Shaping a minibinder against a thioredoxin-dependent peroxiredoxin

Our target is a thioredoxin-dependent peroxiredoxin, an enzyme that reduces peroxides. Its site includes a loop running into a helix, a pair of strands with their connecting turn, and a nearby lysine-bearing loop.

The target sequence, possibly one domain of the protein: MKNTQETIALPDFDVALVKNDIQSSVNLSTLIQDSGRGLVLYFYPKDNTQGCSVQAVDFSHLKEQFENKGYQIIGVSRDGVKSHQSFITKKSLDIPLISDPDEKLCQYFDVIKEKMMYGKTHLGVVRSTFVFDNSGQMTASYRNVKAKEHAEKLLETL

The starting binder, a 92-residue helical design: FENIERLFRDITRKKRRLRRLKRRRQQQQNNDEDDEEIEELEDELLELKDDAQEFVEFLIEEEEENGGGGSEKLKELKRQKRELQYIVFPIL

Computed backbone of the complex, before any changes:
């Protein structure tokens, strides 16, 4: 995976965070400030697909190791809150997920691209990961990542 | 519908190739090119399945929005969604 070396500021607007069964409205900069931890913010296409499940489970499995390096992990997709709640339960995920059905966060990070499948197009989320340090500064950006082994490879870079 | 059937054929072909390569590795008859192809096929199959599931969900949503609830097209799309969910890639 290739670091695109972008610098994108965390957004001023609030996002819908799902942690276990609890939905809350959070500001990502405030979340970093309050925890004193950096942030791994990853975008994925859709809850409950096999690749997205592998990625989320791998991040959950490695959560403690990321925390030992000073990072918390949050996933983002366009799925609704109820979908995220089910996904967390079914896969026993230990990470929170942001529900972005209006694509506000996805568009802010420019992760939506036109995808073509067998002559028909739709707009889909490109699997991407952005890393912020504990001051809220972006320190790494990865676009078009593969779901398999992504969490492990990312951990090695930190 | 024809595009989705082509997708299933492509998945089946890649799974068969992957199975052959893994059998050769289990029998210690593999080489470096075989090992690289295994990794590439595993990545390709996982992304292809995810893209297909996302695409079928998009088609279902489009059909429901056009007022086609309960239509034969919607029923077929939901059947194809279930078939995609049934396809399991080992060791992924």
């Amino acid at each position: 995976m290739k670091n695109t070396q972008e610098t994108i500021a965390l957004p001023d607007f609030d996002v819908a965070l799902v942690k276990n069964d609890i939905q809350s409205s959070v500001n990502l900069s405030t979340l970093i400030q309050d925890s004193g931890r950096g942030l791994v913010l990853y975008f994925y296409p859709k809850d409950n697909t096999q690749g997205c499940s592998v990625q989320a489970v791998d991040f959950s499995h490695l959560k403690e190791q990321f925390e030992n390096k000073g990072y918390q992990i949050i996933g983002v997709s366009r799925d609704g809150v109820k979908s995220h709640q089910s996904f967390i339960t079914k896969k026993s995920l230990d990470i929170p997920l942001i529900s972005d059905p209006d694509e506000k966060l996805c568009q802010y990070f420019d992760v939506i691209k036109e995808k073509m499948m067998y002559g028909k197009t739709h707009l889909g989320v490109v699997r991407s990961t952005f890393v912020f340090d504990n001051s809220g500064q972006m320190t790494a950006s990865y676009r078009n990542v593969k779901a398999k082994e992504h969490a492990e490879k990312l951990l090695e870079t930190l | 519908f024809e595009n989705i059937e082509r997708l299933f054929r492509d998945i089946t072909r890649k799974k068969r190739r992957l199975r052959r390569l893994k059998r050769r590795r289990q029998q210690q008859q593999n080489n470096d090119e075989d090992d690289e192809e295994i990794e590439e096929l595993e990545d390709e199959l996982l992304e292809l399945k995810d893209d297909a599931q996302e695409f079928v969900e998009f088609l279902i949503e489009e059909e429901e929005e056009n007022g086609g609830g309960g239509s034969e097209k919607l029923k077929e799309l939901k059947r194809q969604k279930r078939e995609l969910q049934y396809i399991v890639f080992p060791i992924l």

All structures and effects here are computed, and none has been confirmed by experiment.

The binder's first helix meets target M117 and Y118, while its second runs across the site, from target K148 past Q50 to K120. Mutations are always in the binder, and each mutant is compared with the parent, the best design so far.

We begin with E47Q and E54Q. Binder E47 pairs with target R127 and hydrogen-bonds to the A147 backbone, while binder E54 pairs with target R78 and K115 and rests on H122. With both introduced, predicted affinity falls. No reliable pose emerges. Losing two acids at once may be too costly, but we cannot blame either alone.

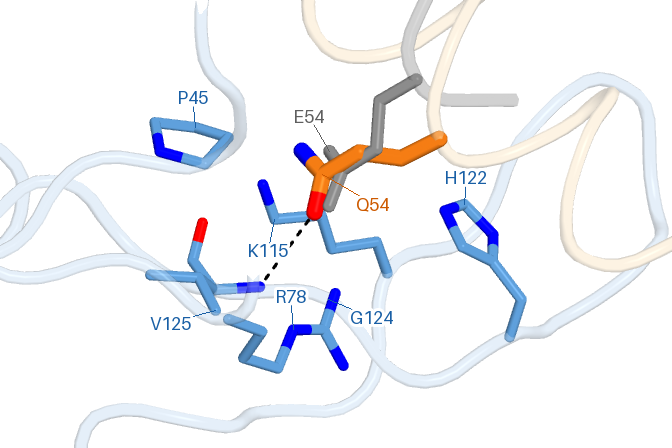
E54Q near target R78, K115 and H122, with the old side chain gray, the new one orange and target residues blue. The close-ups each come from a single predicted structure, whose polar contacts are dashed; the discussion ignores those that don't recur across predictions.

Next come E47V, K49Q and A52R. Binder E47 holds target R127, binder K49 hydrogen-bonds to target Q50, and binder A52 grazes target M117. Per the model, the trio probably lowers affinity. Again the placement is uncertain. Both mutants so far remove E47, which is suggestive without isolating it.

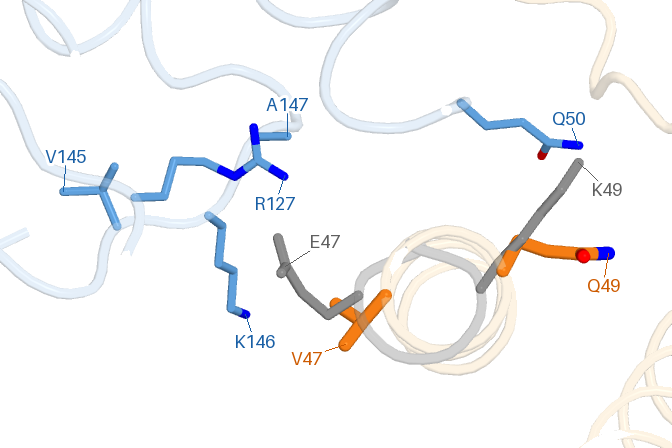
E47V and K49Q with target Q50, R127 and A147.

Consider D51W, which replaces a salt bridge to target K115. It tends to leave predicted binding alone. The tryptophan lies against target M117, K120 and H122, while binder E47 loses its links to the target. New packing may roughly repay the lost polar contacts. The parent stays.

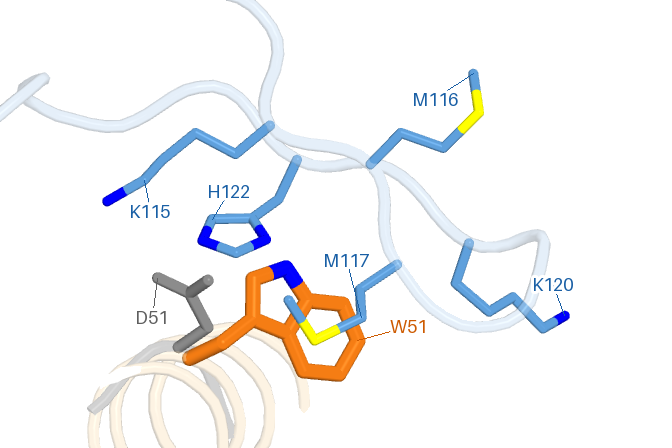
D51W among target K115, M117, K120 and H122.

Now we take K49Q alone, at the lysine that packs and hydrogen-bonds against target Q50. Predicted affinity rises. The glutamine bonds to the backbone of target Q50, and binder E54 gains contacts with target G124 and V125. A neutral amide may suit this lysine-rich surface better than another positive charge. This becomes the parent.

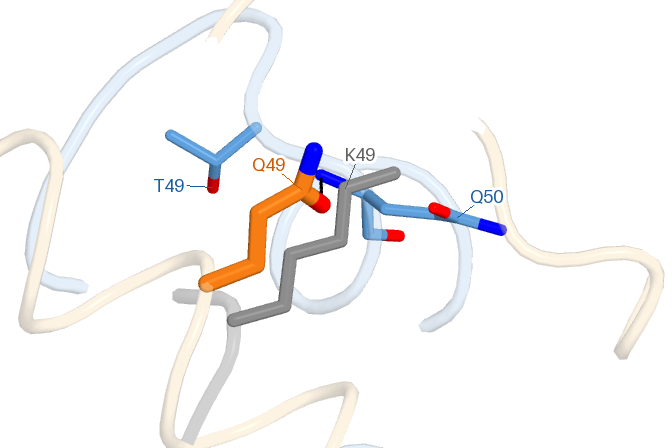
K49Q beside target T49 and Q50.

R6M comes with L92S. Binder R6 packs on target Y118 and bonds to its backbone, and binder L92 touches target Q50 and V54. The model says the pair probably boosts affinity. Methionine keeps the tyrosine packing, while serine makes no lasting contact. The contacts do not explain the gain, and we carry both mutations forward.

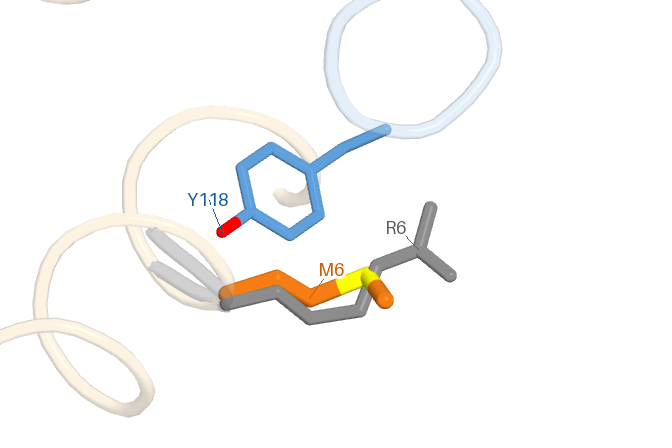
R6M beside target Y118.

Take D43Q, where the aspartate forms salt bridges with target K146 and K148. It tends to worsen predicted binding. Glutamine merely rests against target K148, and although binder E47 regains its links, the parent stands. These lysines apparently prefer a negative partner.

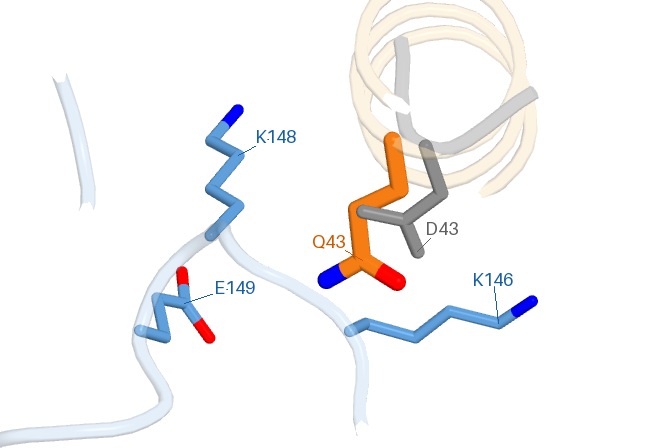
D43Q near target K146, K148 and E149.

We turn to L46F and E62F. Binder L46 sits on target Q50 and G51, and binder E62 pairs with target K120. With these introduced, modelled affinity drops. Binder F46 reaches on to target V54 and K148, but F62 finds no steady partner, and binder E42 and D51 lose their salt bridges. The extra packing seems a poor trade for those charge pairs.

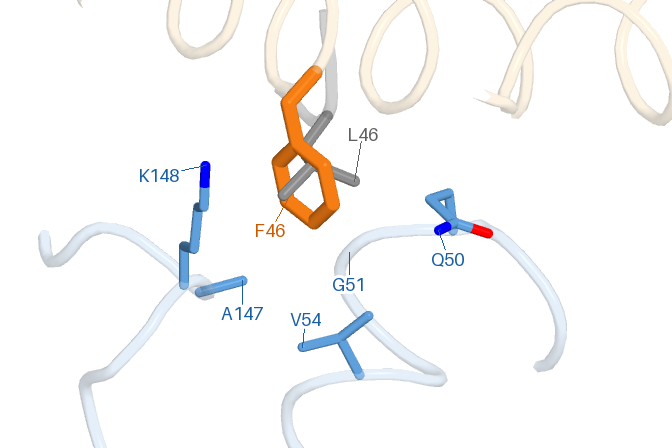
L46F against target Q50, G51, V54 and K148.

In E42W with Q53N, we change a glutamate paired with target K148 and a glutamine resting on target T49. Per the model, this probably weakens binding. Both replacements pack on the same partners, so the missing salt bridge is a plausible cause, though the shorter amide may contribute.

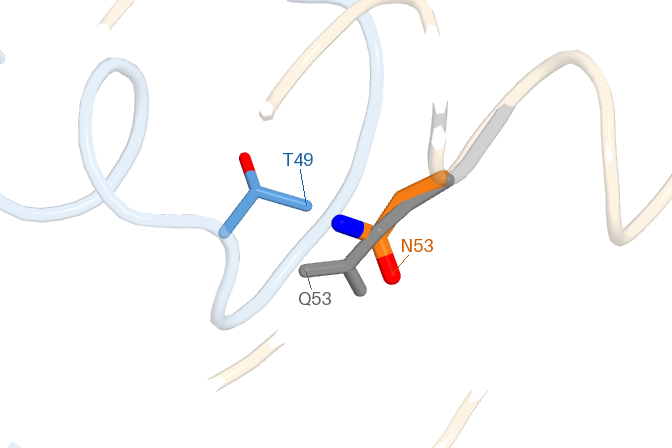
Q53N beside target T49.

Consider E39N with Q49H. Binder E39 lies near the like-charged target E149, and binder Q49 bonds to the target Q50 backbone. The pair tends to leave predicted binding unchanged. Asparagine hydrogen-bonds to target K148, and histidine keeps the backbone bond, but binder D43 loses its bridge to target K148. These effects may cancel, and we keep the parent.

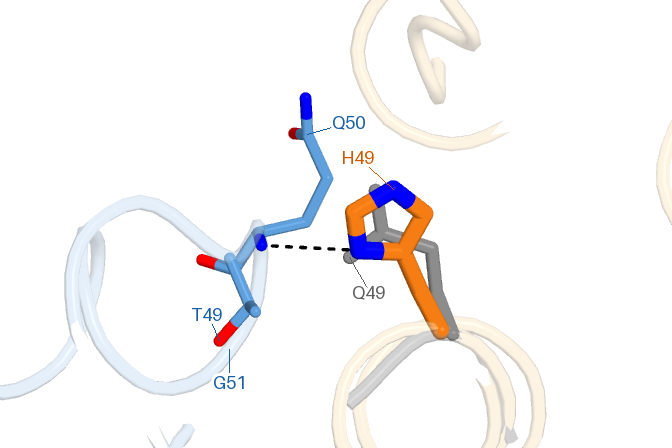
Q49H beside target T49, Q50 and G51.

Q49W changes that same glutamine, with its backbone bond to target Q50. Computed affinity falls. Tryptophan packs on target T49 and Q50 but drops the bond, and binder F89 loses its own bond to target Q50. This spot seems to favor a modest polar side chain over bulk.

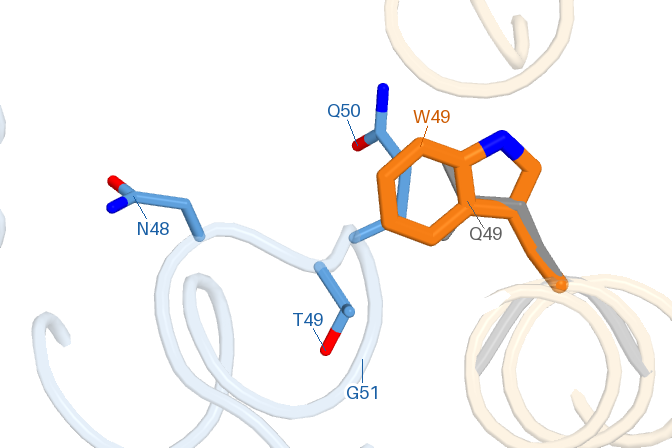
Q49W beside target N48, T49 and Q50.

Next are L7M and V88I. Binder L7 packs on target Y118, and binder V88 only brushes target Q50. The model suggests they probably lower affinity. Methionine keeps its contact, and binder I88 packs on target Q50 and bonds to it through the backbone. However, binder Q49 and F89 lose their bonds to that residue, so the rearrangement may cost more than it brings.

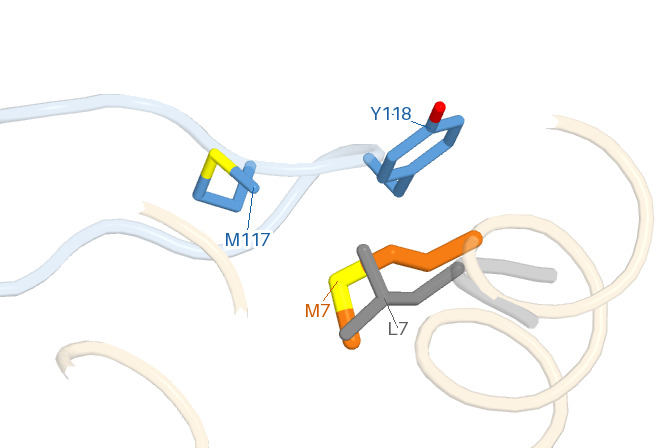
L7M near target M117 and Y118.

Take E39D with I91V, changing the acid near target E149 and an isoleucine on target V54. Predicted binding tends to stay put. Aspartate forms a salt bridge with target K148, and valine shifts onto that lysine too. Binder E42 and D43 already serve it, so another acid may add little. The parent remains.

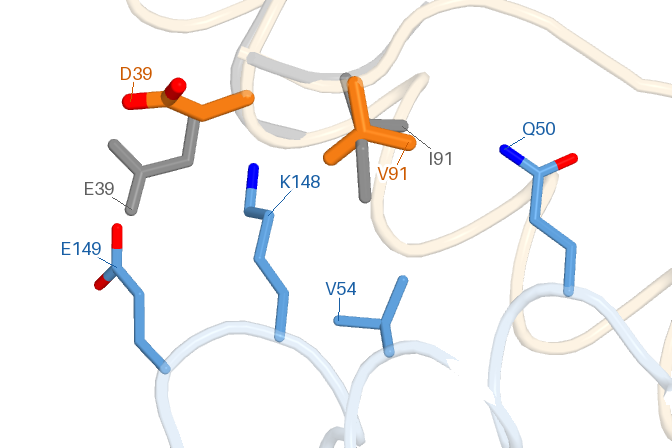
I91V and E39D with target V54, K148 and E149.

Now we combine D50N, E62F and I91E. Binder D50 bonds to target T49 and the G51 and C52 backbone, and pairs with R127. Binder E62 pairs with target K120, and binder I91 touches target V54. Predicted affinity falls sharply. Asparagine retains only target T49, and the other two have no stable contact. A carboxylate suits backbone amides at the start of a helix, so losing D50 is a likely contributor, though it is not isolated.

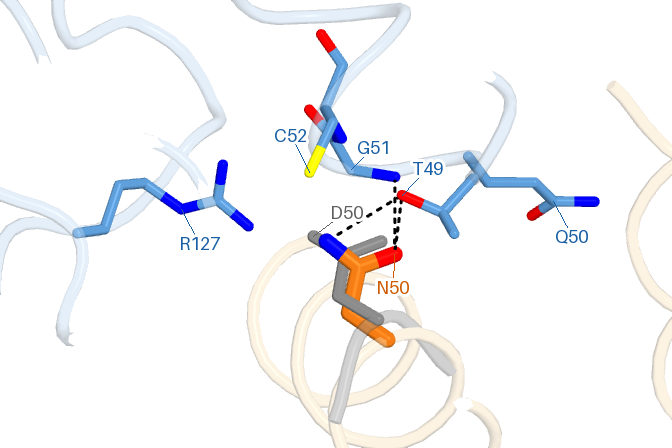
D50N among target T49, G51, C52 and R127.

The next mutant carries L46F, E54Q and F58H. Binder L46 covers target Q50 and G51, binder E54 bridges target R78 and K115, and binder F58 lies on target K120 and H122. Per the model, affinity probably drops a great deal. Binder Q54 bonds to target K115 and touches P45, while binder H58 keeps only target H122. As in the earlier L46F mutant, the ring spreads out and binder E42, Q49 and D51 lose polar contacts, hinting that it displaces the helix.

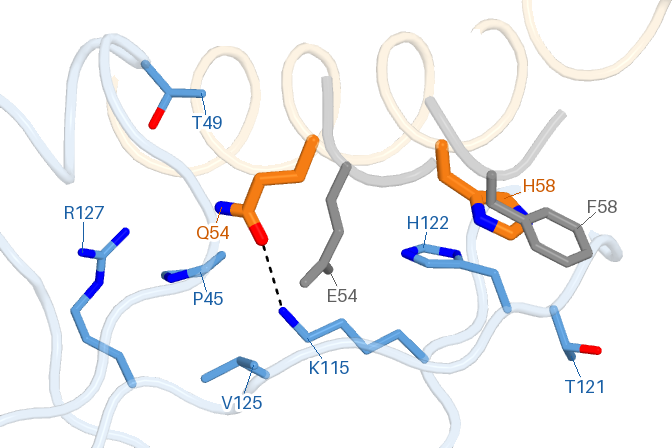
E54Q and F58H near target P45, K115 and H122.

Consider M6I, D43W and F55D. Binder M6 touches target Y118, binder D43 pairs with target K146 and K148, and binder F55 nestles among target M117, K120 and H122. Together they tend to worsen predicted binding severely. The model finds no trustworthy pose. Removing a useful acid and putting charge into a packing site could both hurt.

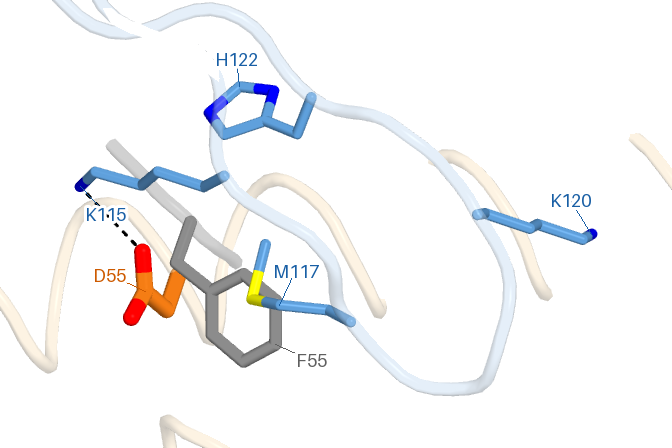
F55D among target M117, K120 and H122.

Here E54Q is paired with V88Q. Binder E54 bridges target R78 and K115 and bonds to H122 and the V125 backbone, while binder V88 skims target Q50. With these introduced, predicted affinity rises, giving us a new parent. Binder Q54 hydrogen-bonds to target R78, keeps the V125 bond and packs on P45 and G124, whereas binder Q88 still makes little contact. An amide can apparently serve this pocket, though its earlier showings suggest that the accompanying mutations matter.

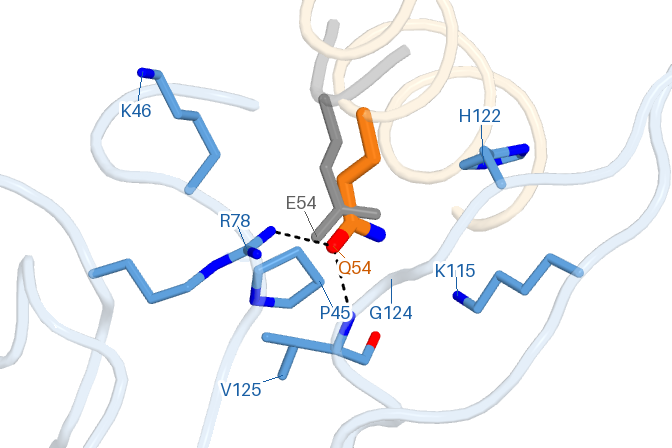
E54Q among target P45, R78, G124 and V125.

Then come E42N and F55Y, at the glutamate paired with target K148 and the ring among target M117, K120 and H122. The model indicates that they probably reduce affinity. Tyrosine keeps the same neighbors, but asparagine hardly reaches target K148, and binder L46 loses contact with it too. As with E42W, the lost charge pair is a reasonable suspect.

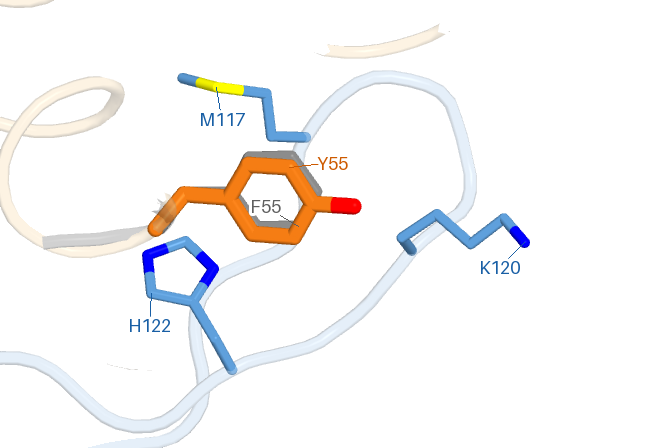
F55Y among target M117, K120 and H122.

Take N3Y, F58H and Q88R. Binder N3 touches target Y118, binder F58 rests on target H122, and binder Q88 grazes target Q50. The set tends to improve predicted binding, and we keep it. Tyrosine spans target Y118 and K120, and histidine stays on target H122. Arginine packs on target Q50 and bonds to the N48 backbone, despite the nearby positive K91. The broader contacts at either end may explain the gain, but no single mutation can claim it.

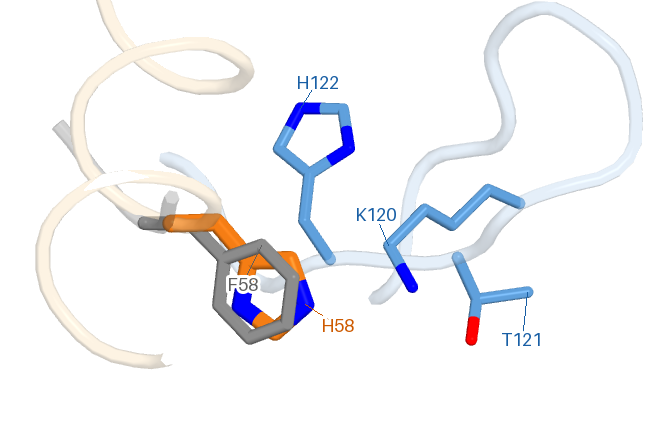
F58H near target K120, T121 and H122.

That mutant is our best overall, carrying N3Y, R6M, K49Q, E54Q, F58H, V88R and L92S. It is predicted to bind far better than the start, with a confidently modelled interface.

Its sequence: FEYIEMLFRDITRKKRRLRRLKRRRQQQQNNDEDDEEIEELEDELLELQDDAQQFVEHLIEEEEENGGGGSEKLKELKRQKRELQYIRFPIS

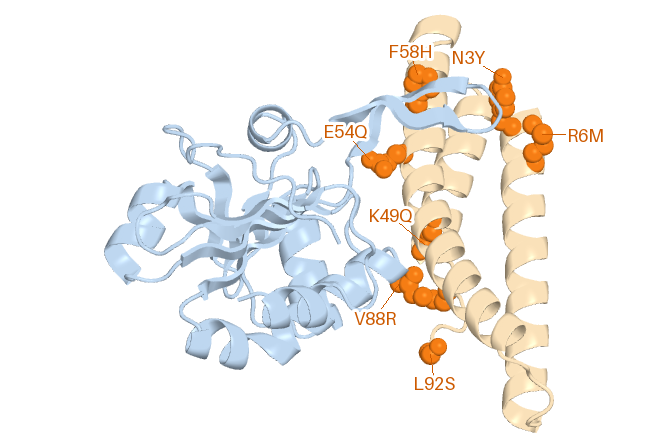
The final complex, with the target pale blue, the binder pale orange and the changed side chains as orange spheres.

So what does this target want? The predictions favor acids along the binder's second helix: D50 at target T49 and R127, E42 and D43 toward target K148 and K146, and E62 at target K120. Only D43 was tested alone, and it ends up packing on target K146 without a salt bridge. Binder D51 pairs with target K115 but tolerates tryptophan.

They favor a modest polar residue at binder 49 for the target Q50 backbone, and, in the right company, glutamine at binder 54 for target R78 and V125. For packing, they favor leucine at binder 46, phenylalanine at 55 against target M117 and H122, and binder Y3, M6 and L7 around target Y118, with binder R88 and F89 at target Q50.

They argue against tryptophan at binder 49 and, less directly, against phenylalanine at 46 or 62, aspartate at 55, and removing the acids at 42, 43, 47 or 50. Here, a side chain that touches more of the target is often predicted to do worse when polar contacts are lost along the way.